Interviewer: The site on this Txe/YoeB family toxin from Actinomycetota mixes greasy helix and strand side chains with acidic ones. How does a nanobody cover the first kind while accommodating the second? Here are the sequences, each numbered sequentially rather than by an antibody scheme.

Target: MPALTSIFFTHQAIADLEYWGKHNPDRLVKIGQLIDDAMKNPRKGIGLPKPLKYSLEGLWSRRITLEHRLVYSFDKTTLNIIQARHHYEDL

Starting nanobody: QVQLAESGGGLVQPGGSLRLSCSASGGSAVILDDGWYRQAPGKQRELVASIFMFFDGKTNYADSVKGRFTISRDNVEKRVYLEMNNLKPEDTAVYYCNADSFRGEYWGQGTQVTVSS

This is the structural model for those sequences.
Amino acid sequence: MPALTSIFFTHQAIADLEYWGKHNPDRLVKIGQLIDDAMKNPRKGIGLPKPLKYSLEGLWSRRITLEHRLVYSFDKTTLNIIQARHHYEDL
Amino acid sequence: QVQLAESGGGLVQPGGSLRLSCSASGGSAVILDDGWYRQAPGKQRELVASIFMFFDGKTNYADSVKGRFTISRDNVEKRVYLEMNNLKPEDTAVYYCNADSFRGEYWGQGTQVTVSS
């Protein structure tokens, strides 16, 4: 199975995770589940994974809540967490 | 700033059990890796058990405690536990809770565990 073996976090992703840790730990738990599942298969699984288009091409999203998305990219070994708060269309 | 507090230490007879608890409070830090370390008099501090936030909560144990100790984590309540069974005199030490975060490493003050007849 071609599971990814490393996780990289952008500065924005770190800030988002710390926001959830402070303000809503249940959402941080959900985000951890989404990340672990994406490590197993970044293209399918929980959270309705989908590839993003246009200026965000090469990125993927999974749903945290109606208003919030986990946005990421990946290569053969590494999952790159880009952001974990807000909707990507707000960028 | 994360603050860690251990509890559950004490005196126990060989073959007995103890459950250590570590609570985390304060700050906005996200805890990525939790662990229990121990230090016996005259010895270096050694890793006892660790548990990751990721990789399905992957655990790691020192060979000397495998099968006897179990680490677990409650991410919502920010608590980490060490269930210690079949305790031996060589398990006597001060046990420290440790947490790694994006912003650095934190240590508890330690709790004494004494296994004696």

Designer: The nanobody starts with all three CDR loops against that surface. The structures and binding effects we discuss are plausible, but they are computed and not measured.

Interviewer: Each variant mutates the best design so far and is compared with it. Take Phe102Tyr + Arg103Asp in CDR3. Phe102 rests on the target's Phe9, Ile14 and Leu17, and Arg103 forms a salt bridge with its Glu18.

Designer: Predicted affinity falls, and no reliable pose emerges. Aspartate would face a like charge, and tyrosine would bring a hydroxyl to a greasy patch. Either could be responsible.

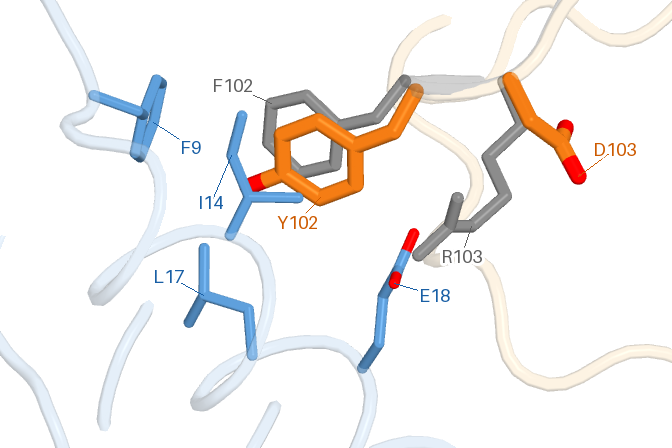
Phe102Tyr + Arg103Asp laid onto the earlier pose near target Phe9, Ile14, Leu17 and Glu18, with old side chains gray, new ones orange and target residues blue. In every panel, a dashed line is a polar contact in that particular model; the description keeps to bonds found in a majority of the models.

Interviewer: What about Ser28Arg + Ala29Val in CDR1? Ser28 lies against target Lys22, while Ala29 grazes Glu18.

Designer: That is expected to hurt, and the placement is uncertain. Arginine may be unwelcome beside a lysine, or the larger side chains may crowd the loop.

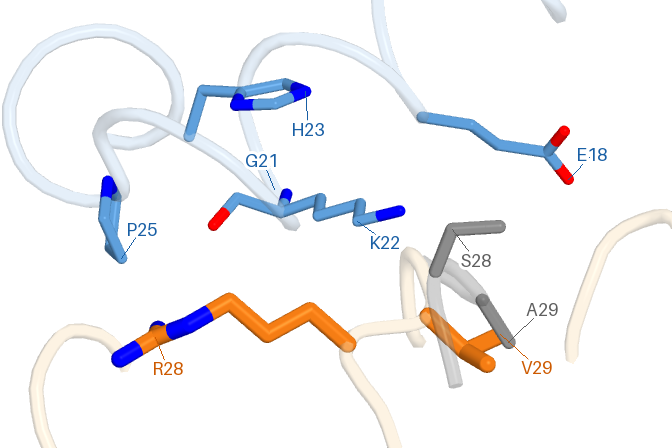
Ser28Arg + Ala29Val laid onto the earlier pose near target Glu18, Lys22 and His23.

Interviewer: Phe102Leu + Arg103Ala changes the CDR3 pair that meets the hydrophobic patch and target Glu18.

Designer: Predicted affinity falls, with no dependable structure. Leucine stays greasy but gives up the flat ring, and alanine cannot form a salt bridge, so both contacts probably suffer.

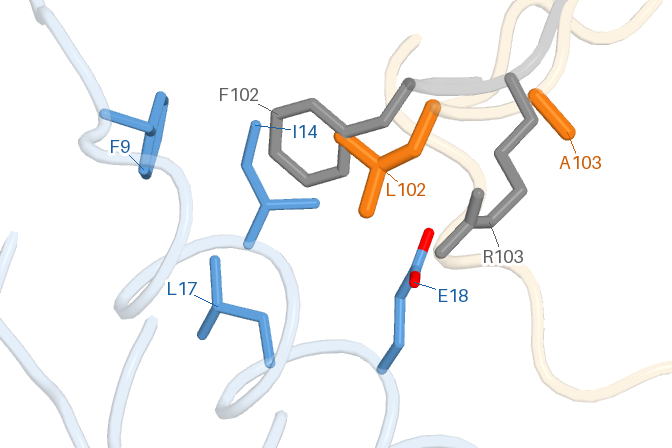
Phe102Leu + Arg103Ala laid onto the earlier pose near target Phe9, Ile14, Leu17 and Glu18.

Interviewer: In CDR2, consider Met53Leu + Asp56Asn. Met53 touches target Leu28. Asp56 pairs with target Lys40 and makes a backbone hydrogen bond to Asp36, whose like charge is close by.

Designer: The pair is expected to hurt. Asparagine would remove both the repulsion and the salt bridge, and branched leucine may fit less well than methionine, but the pose is too uncertain to tell.

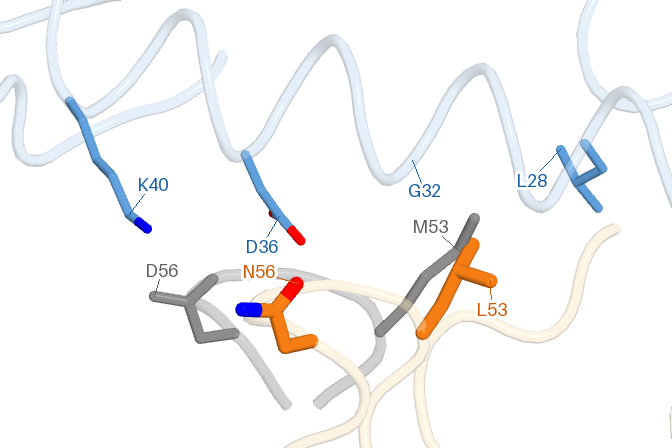
Met53Leu + Asp56Asn near target Leu28, Gly32, Asp36 and Lys40.

Interviewer: And Met53Leu + Asp56Gly, altering the same contacts with target Leu28, Asp36 and Lys40?

Designer: Down goes the predicted affinity, again without a trustworthy pose. Glycine may loosen the loop, though the leucine shared by these two variants is also a suspect.

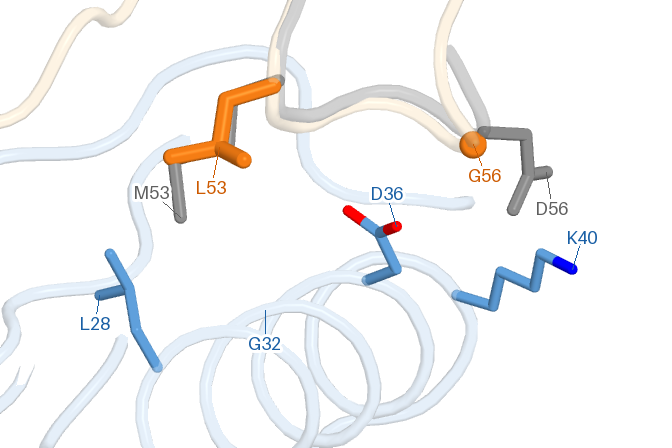
Met53Leu + Asp56Gly near target Leu28, Gly32, Asp36 and Lys40.

Interviewer: Phe55Arg + Phe102Met replaces two rings. Phe55 covers target Met39 and bonds through its backbone to Asp36, while Phe102 sits on Phe9, Ile14 and Leu17.

Designer: Predicted affinity falls, and the binding arrangement is unresolved. A charge against methionine and the loss of two aromatic surfaces are plausible costs.

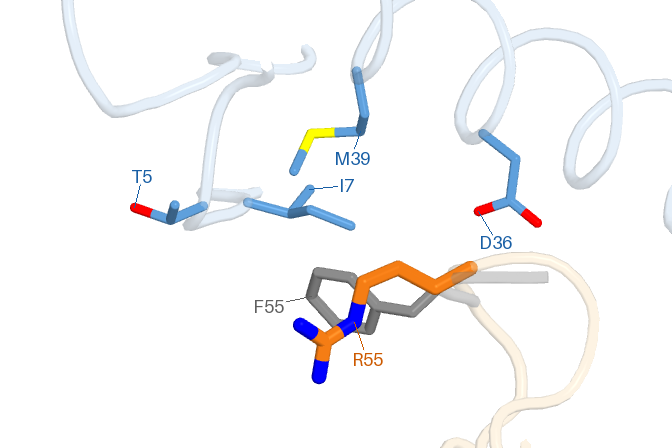
Phe55Arg laid onto the earlier pose near target Thr5, Ile7, Asp36 and Met39.

Interviewer: How does Ala29Pro + Asp56Arg fare? Ala29 just brushes target Glu18, and Asp56 lies by Asp36 and Lys40.

Designer: It is expected to hurt, with no convincing pose. Arginine might suit the target's aspartate but repel its lysine, and proline could distort CDR1.

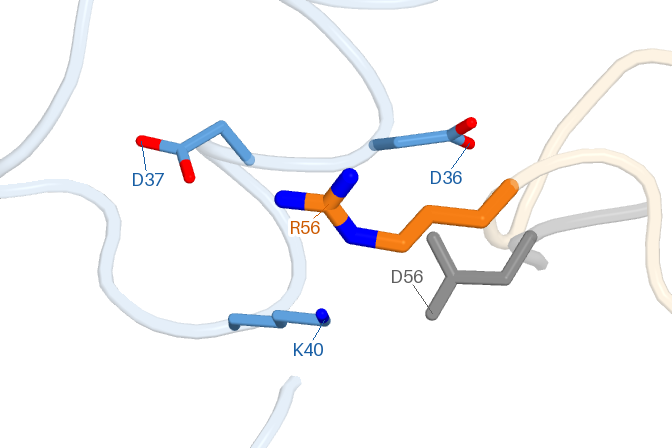
Asp56Arg near target Asp36, Asp37 and Lys40.

Interviewer: Consider Ser28Gly + Phe54Ile. Ser28 contacts target Lys22, and Phe54 nestles against Ile7, Phe9 and Ile35.

Designer: Predicted affinity falls, and the geometry is in doubt. Isoleucine may not span that patch as a ring does, while glycine could make CDR1 floppier.

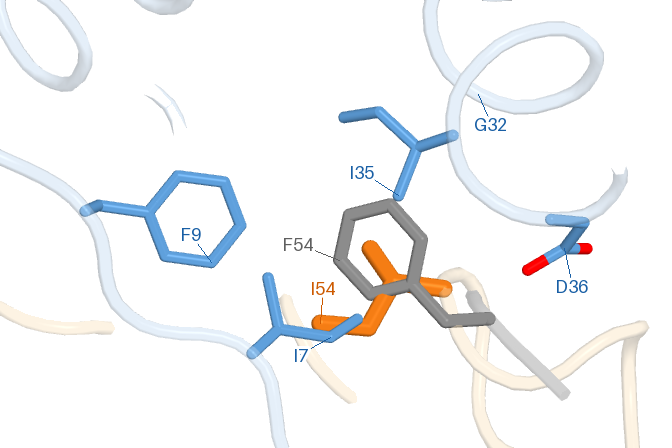
Phe54Ile laid onto the earlier pose near target Ile7, Phe9, Gly32, Ile35 and Asp36.

Interviewer: What of Asp33Glu + Asp100Glu, in CDR1 and CDR3? Neither aspartate has a lasting contact with the target.

Designer: Predicted affinity rises sharply, and this becomes the best design so far. Neither glutamate touches the target steadily either, so contacts don't explain the gain. The longer side chains might settle the nanobody's own loops.

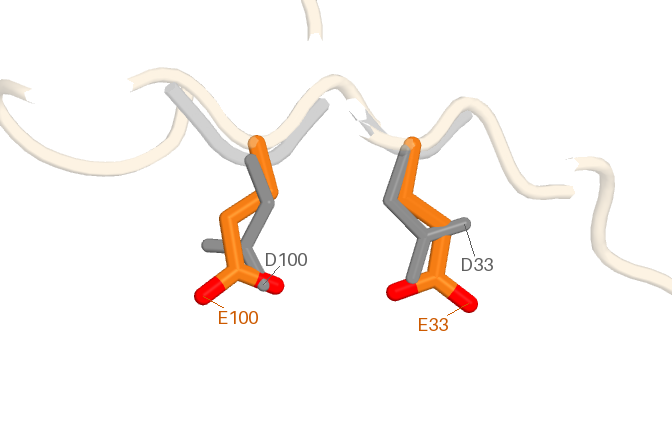
Asp33Glu + Asp100Glu, with no target residue close enough to be drawn.

Interviewer: With those glutamates in place, take Val30Phe + Asp56Phe. Val30 fits against target Leu17, Glu18 and Leu28, and Asp56 has its salt bridge to Lys40.

Designer: This is expected to hurt badly. Phe30 only skims Leu28, suggesting that the ring doesn't fit where valine did. Phe56 keeps the backbone bond and lies against Asp36 and Lys40, without a salt bridge. The nanobody's Ser28 and Ile31 gain contacts with target Glu18 and Leu28 respectively, but its Phe55 loses Met39, so the interface seems to shift.

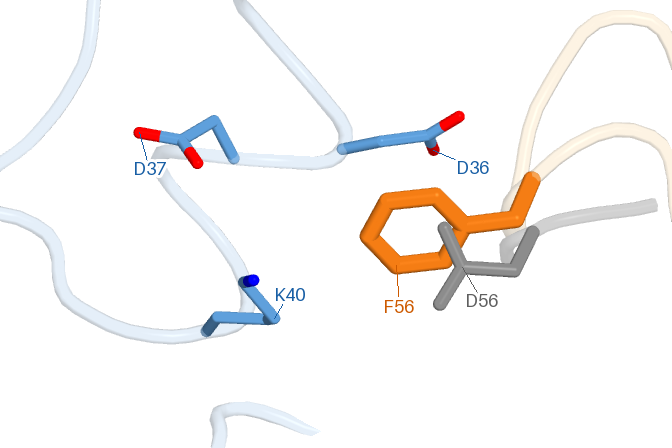
Asp56Phe near target Asp36, Asp37 and Lys40.

Interviewer: Then Met53Phe + Asp56Glu. Met53 meets only target Leu28, and Asp56 still sits by Asp36 and Lys40.

Designer: That is expected to help, and both mutations carry forward. Phe53 covers Leu28 and Gly32, which the neighbouring Phe54 now reaches too. Glycine leaves an open spot on a helix where a ring can lie flat. Glu56 keeps the backbone bond and salt bridge and lies along Asp36 and Lys40, apparently without the close like-charge encounter. Either change could contribute.

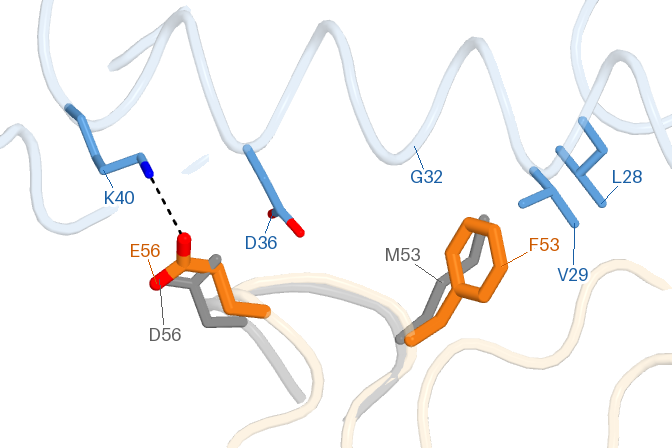
Met53Phe + Asp56Glu near target Leu28, Gly32, Asp36 and Lys40.

Interviewer: What about Val30Asp + Glu56His? Val30 touches target Leu17, Glu18 and Leu28, and Glu56 pairs with Lys40.

Designer: Predicted affinity falls steeply, leaving no credible pose. Aspartate would put a charge between two leucines and beside a glutamate, which seems costly, though histidine's share is unknown.

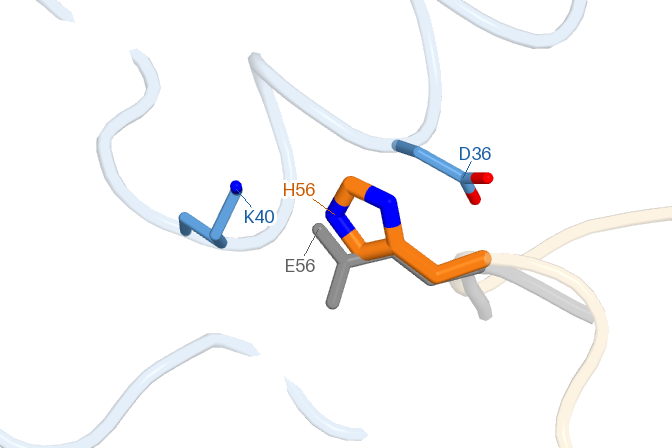
Glu56His laid onto the earlier pose near target Asp36 and Lys40.

Interviewer: Phe54Leu + Phe102Val swaps rings for aliphatic groups. Phe54 covers target Ile7, Phe9, Gly32 and Ile35, and Phe102 covers Phe9, Ile14 and Leu17.

Designer: A large fall in predicted affinity follows, and the placement is unreliable. Both rings meet target Phe9, so shrinking them together probably leaves that hydrophobic surface poorly filled.

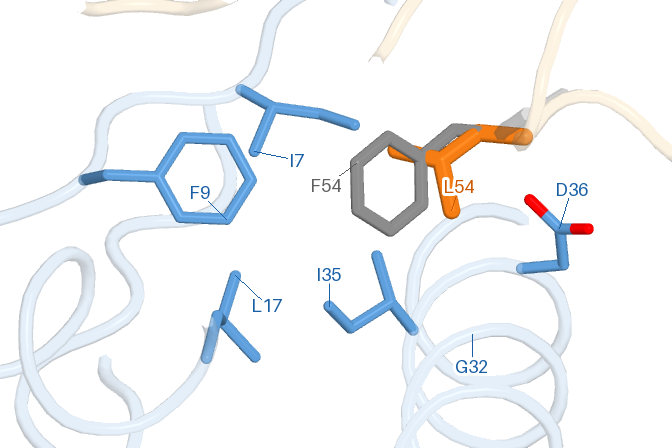
Phe54Leu near target Ile7, Phe9, Leu17, Gly32 and Ile35.

Interviewer: Consider Phe52Met + Glu56Phe. Phe52 has no persistent target contact, while Glu56 lies along Asp36 and Lys40, forming a salt bridge with the latter.

Designer: Predicted affinity rises, giving a new best design so far. Met52 makes no steady contact either. Phe56 keeps the backbone bond and rests on Asp36, so the salt bridge appears dispensable here. Removing an acid near Asp36 may help, or Met52 may reshape the loop. Phe56 also appeared in the unfavourable variant with Phe30, which casts suspicion on Phe30, although the backgrounds differ.

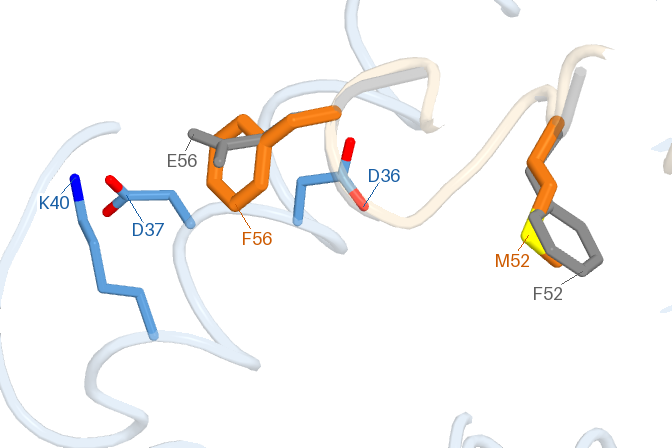
Phe52Met + Glu56Phe near target Asp36, Asp37 and Lys40.

Interviewer: From there, Phe53Met + Phe56Glu restores two earlier residues. Phe53 covers target Leu28 and Gly32, and Phe56 rests on Asp36.

Designer: It is expected to hurt considerably. Met53 keeps Leu28 but loses Gly32. Glu56 regains the Lys40 salt bridge but no longer lies along Asp36, and the nanobody's Phe55 picks up target Thr5. Those gains apparently cannot replace the two rings' coverage of the helix.

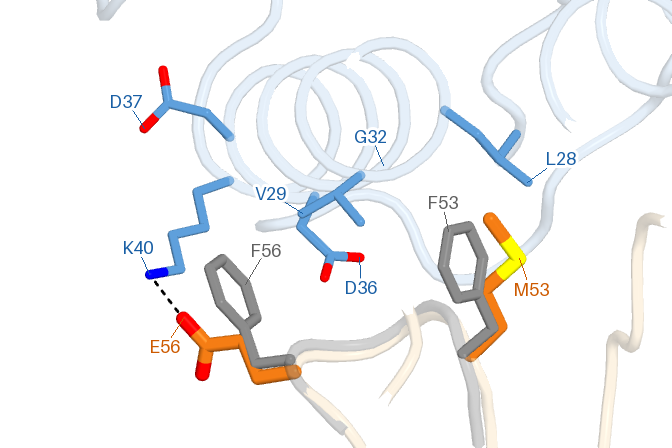
Phe53Met + Phe56Glu near target Leu28, Gly32, Asp36 and Lys40.

Interviewer: And Phe55Tyr + Phe102Met? Phe55 now touches target Ile7 and Met39, with its backbone bond to Asp36. Phe102 remains on Phe9, Ile14 and Leu17.

Designer: Predicted affinity falls a long way. Yet both new residues keep those partners, and Tyr55 adds a hydrogen bond to the backbone of target Thr5, so the contacts offer no explanation. Perhaps the hydroxyl is costly to strip of water, or methionine fills the patch less snugly.

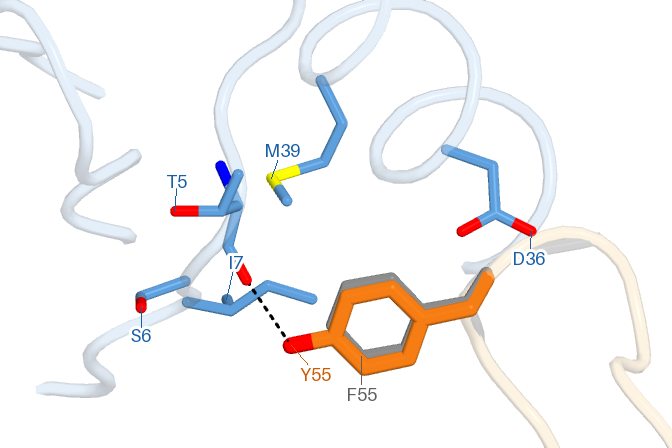
Phe55Tyr near target Thr5, Ile7, Asp36 and Met39.

Interviewer: What happens with Phe102Trp + Arg103Asn, at the same hydrophobic patch and the salt bridge to target Glu18?

Designer: The combination is expected to hurt. Trp102 still reaches Phe9, Ile14 and Leu17, but Asn103 makes only glancing contact with Glu18. The lost charge pair is the likelier cause, though tryptophan's bulk may matter.

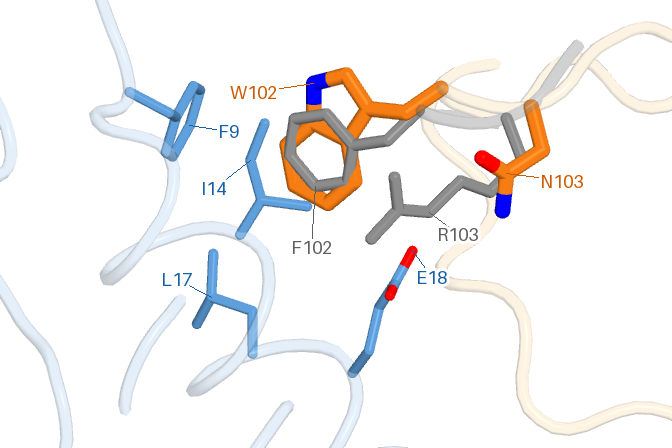
Phe102Trp + Arg103Asn near target Phe9, Ile14, Leu17 and Glu18.

Interviewer: Take Ser28Ala + Phe53Tyr. Ser28 now only grazes target Glu18, while Phe53 covers Leu28 and Gly32.

Designer: Predicted affinity falls markedly. Ala28 lightly touches Glu18 and Lys22. Tyr53 hydrogen bonds to the backbone of Leu28 but loses the packing on both residues. Accommodating the hydroxyl may pull the ring off the helix, though alanine's effect isn't separated.

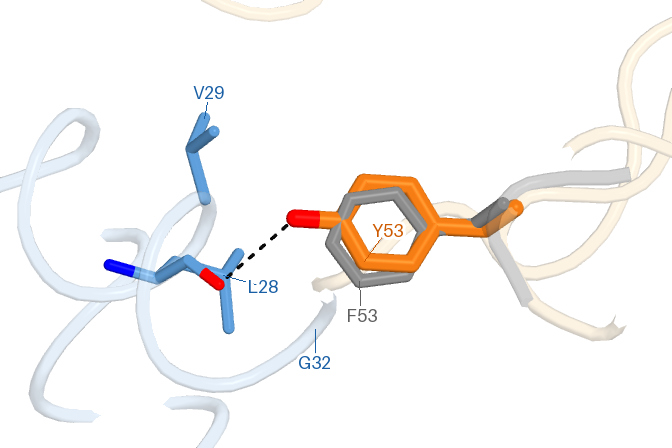
Phe53Tyr near target Leu28, Val29 and Gly32.

Interviewer: Which design comes out best overall?

Designer: The one carrying Asp33Glu + Phe52Met + Met53Phe + Asp56Phe + Asp100Glu. Its predicted affinity is far above the starting design's, and its interface is modelled with confidence.

Final nanobody: QVQLAESGGGLVQPGGSLRLSCSASGGSAVILEDGWYRQAPGKQRELVASIMFFFFGKTNYADSVKGRFTISRDNVEKRVYLEMNNLKPEDTAVYYCNAESFRGEYWGQGTQVTVSS

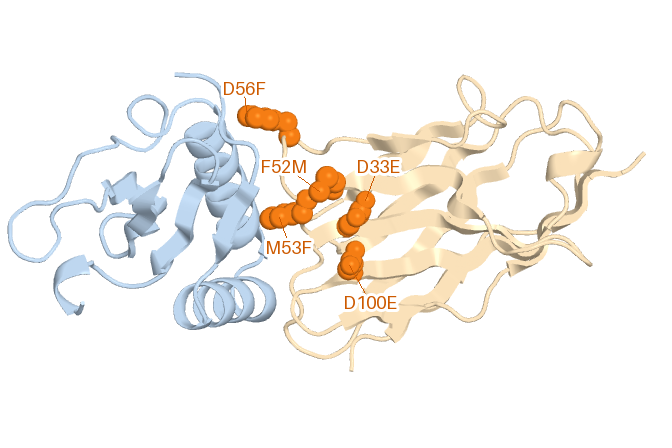
The whole final complex, with the target pale blue, the nanobody pale orange and side chains that differ from the start as orange spheres.

Interviewer: So what does this target want from a binder?

Designer: The predictions favor broad coverage by phenylalanines. In CDR2, Phe53 lies on target Leu28 and Gly32, Phe54 on Ile7, Phe9, Gly32 and Ile35, and Phe55 on Ile7 and Met39. Phe56 rests on target Asp36, which hydrogen bonds to the nanobody backbone at 55 and 56. In CDR3, Phe102 covers target Phe9, Ile14 and Leu17.

Around those rings, the predictions favor compact, nonpolar Val30 against the target's two leucines and positive Arg103 opposite its Glu18. Framework Lys78, never varied, bonds to the backbone of target Gly21. The glutamates at nanobody positions 33 and 100 are worth keeping together, despite their lack of steady contact.

Because mutations came in pairs, individual preferences remain inferences. Still, the predictions argue against shrinking the rings or adding hydroxyls to them, putting bulk or charge at position 30, and removing the positive charge at 103. Here, an extra hydrogen bond or salt bridge is not expected to repay lost hydrophobic packing.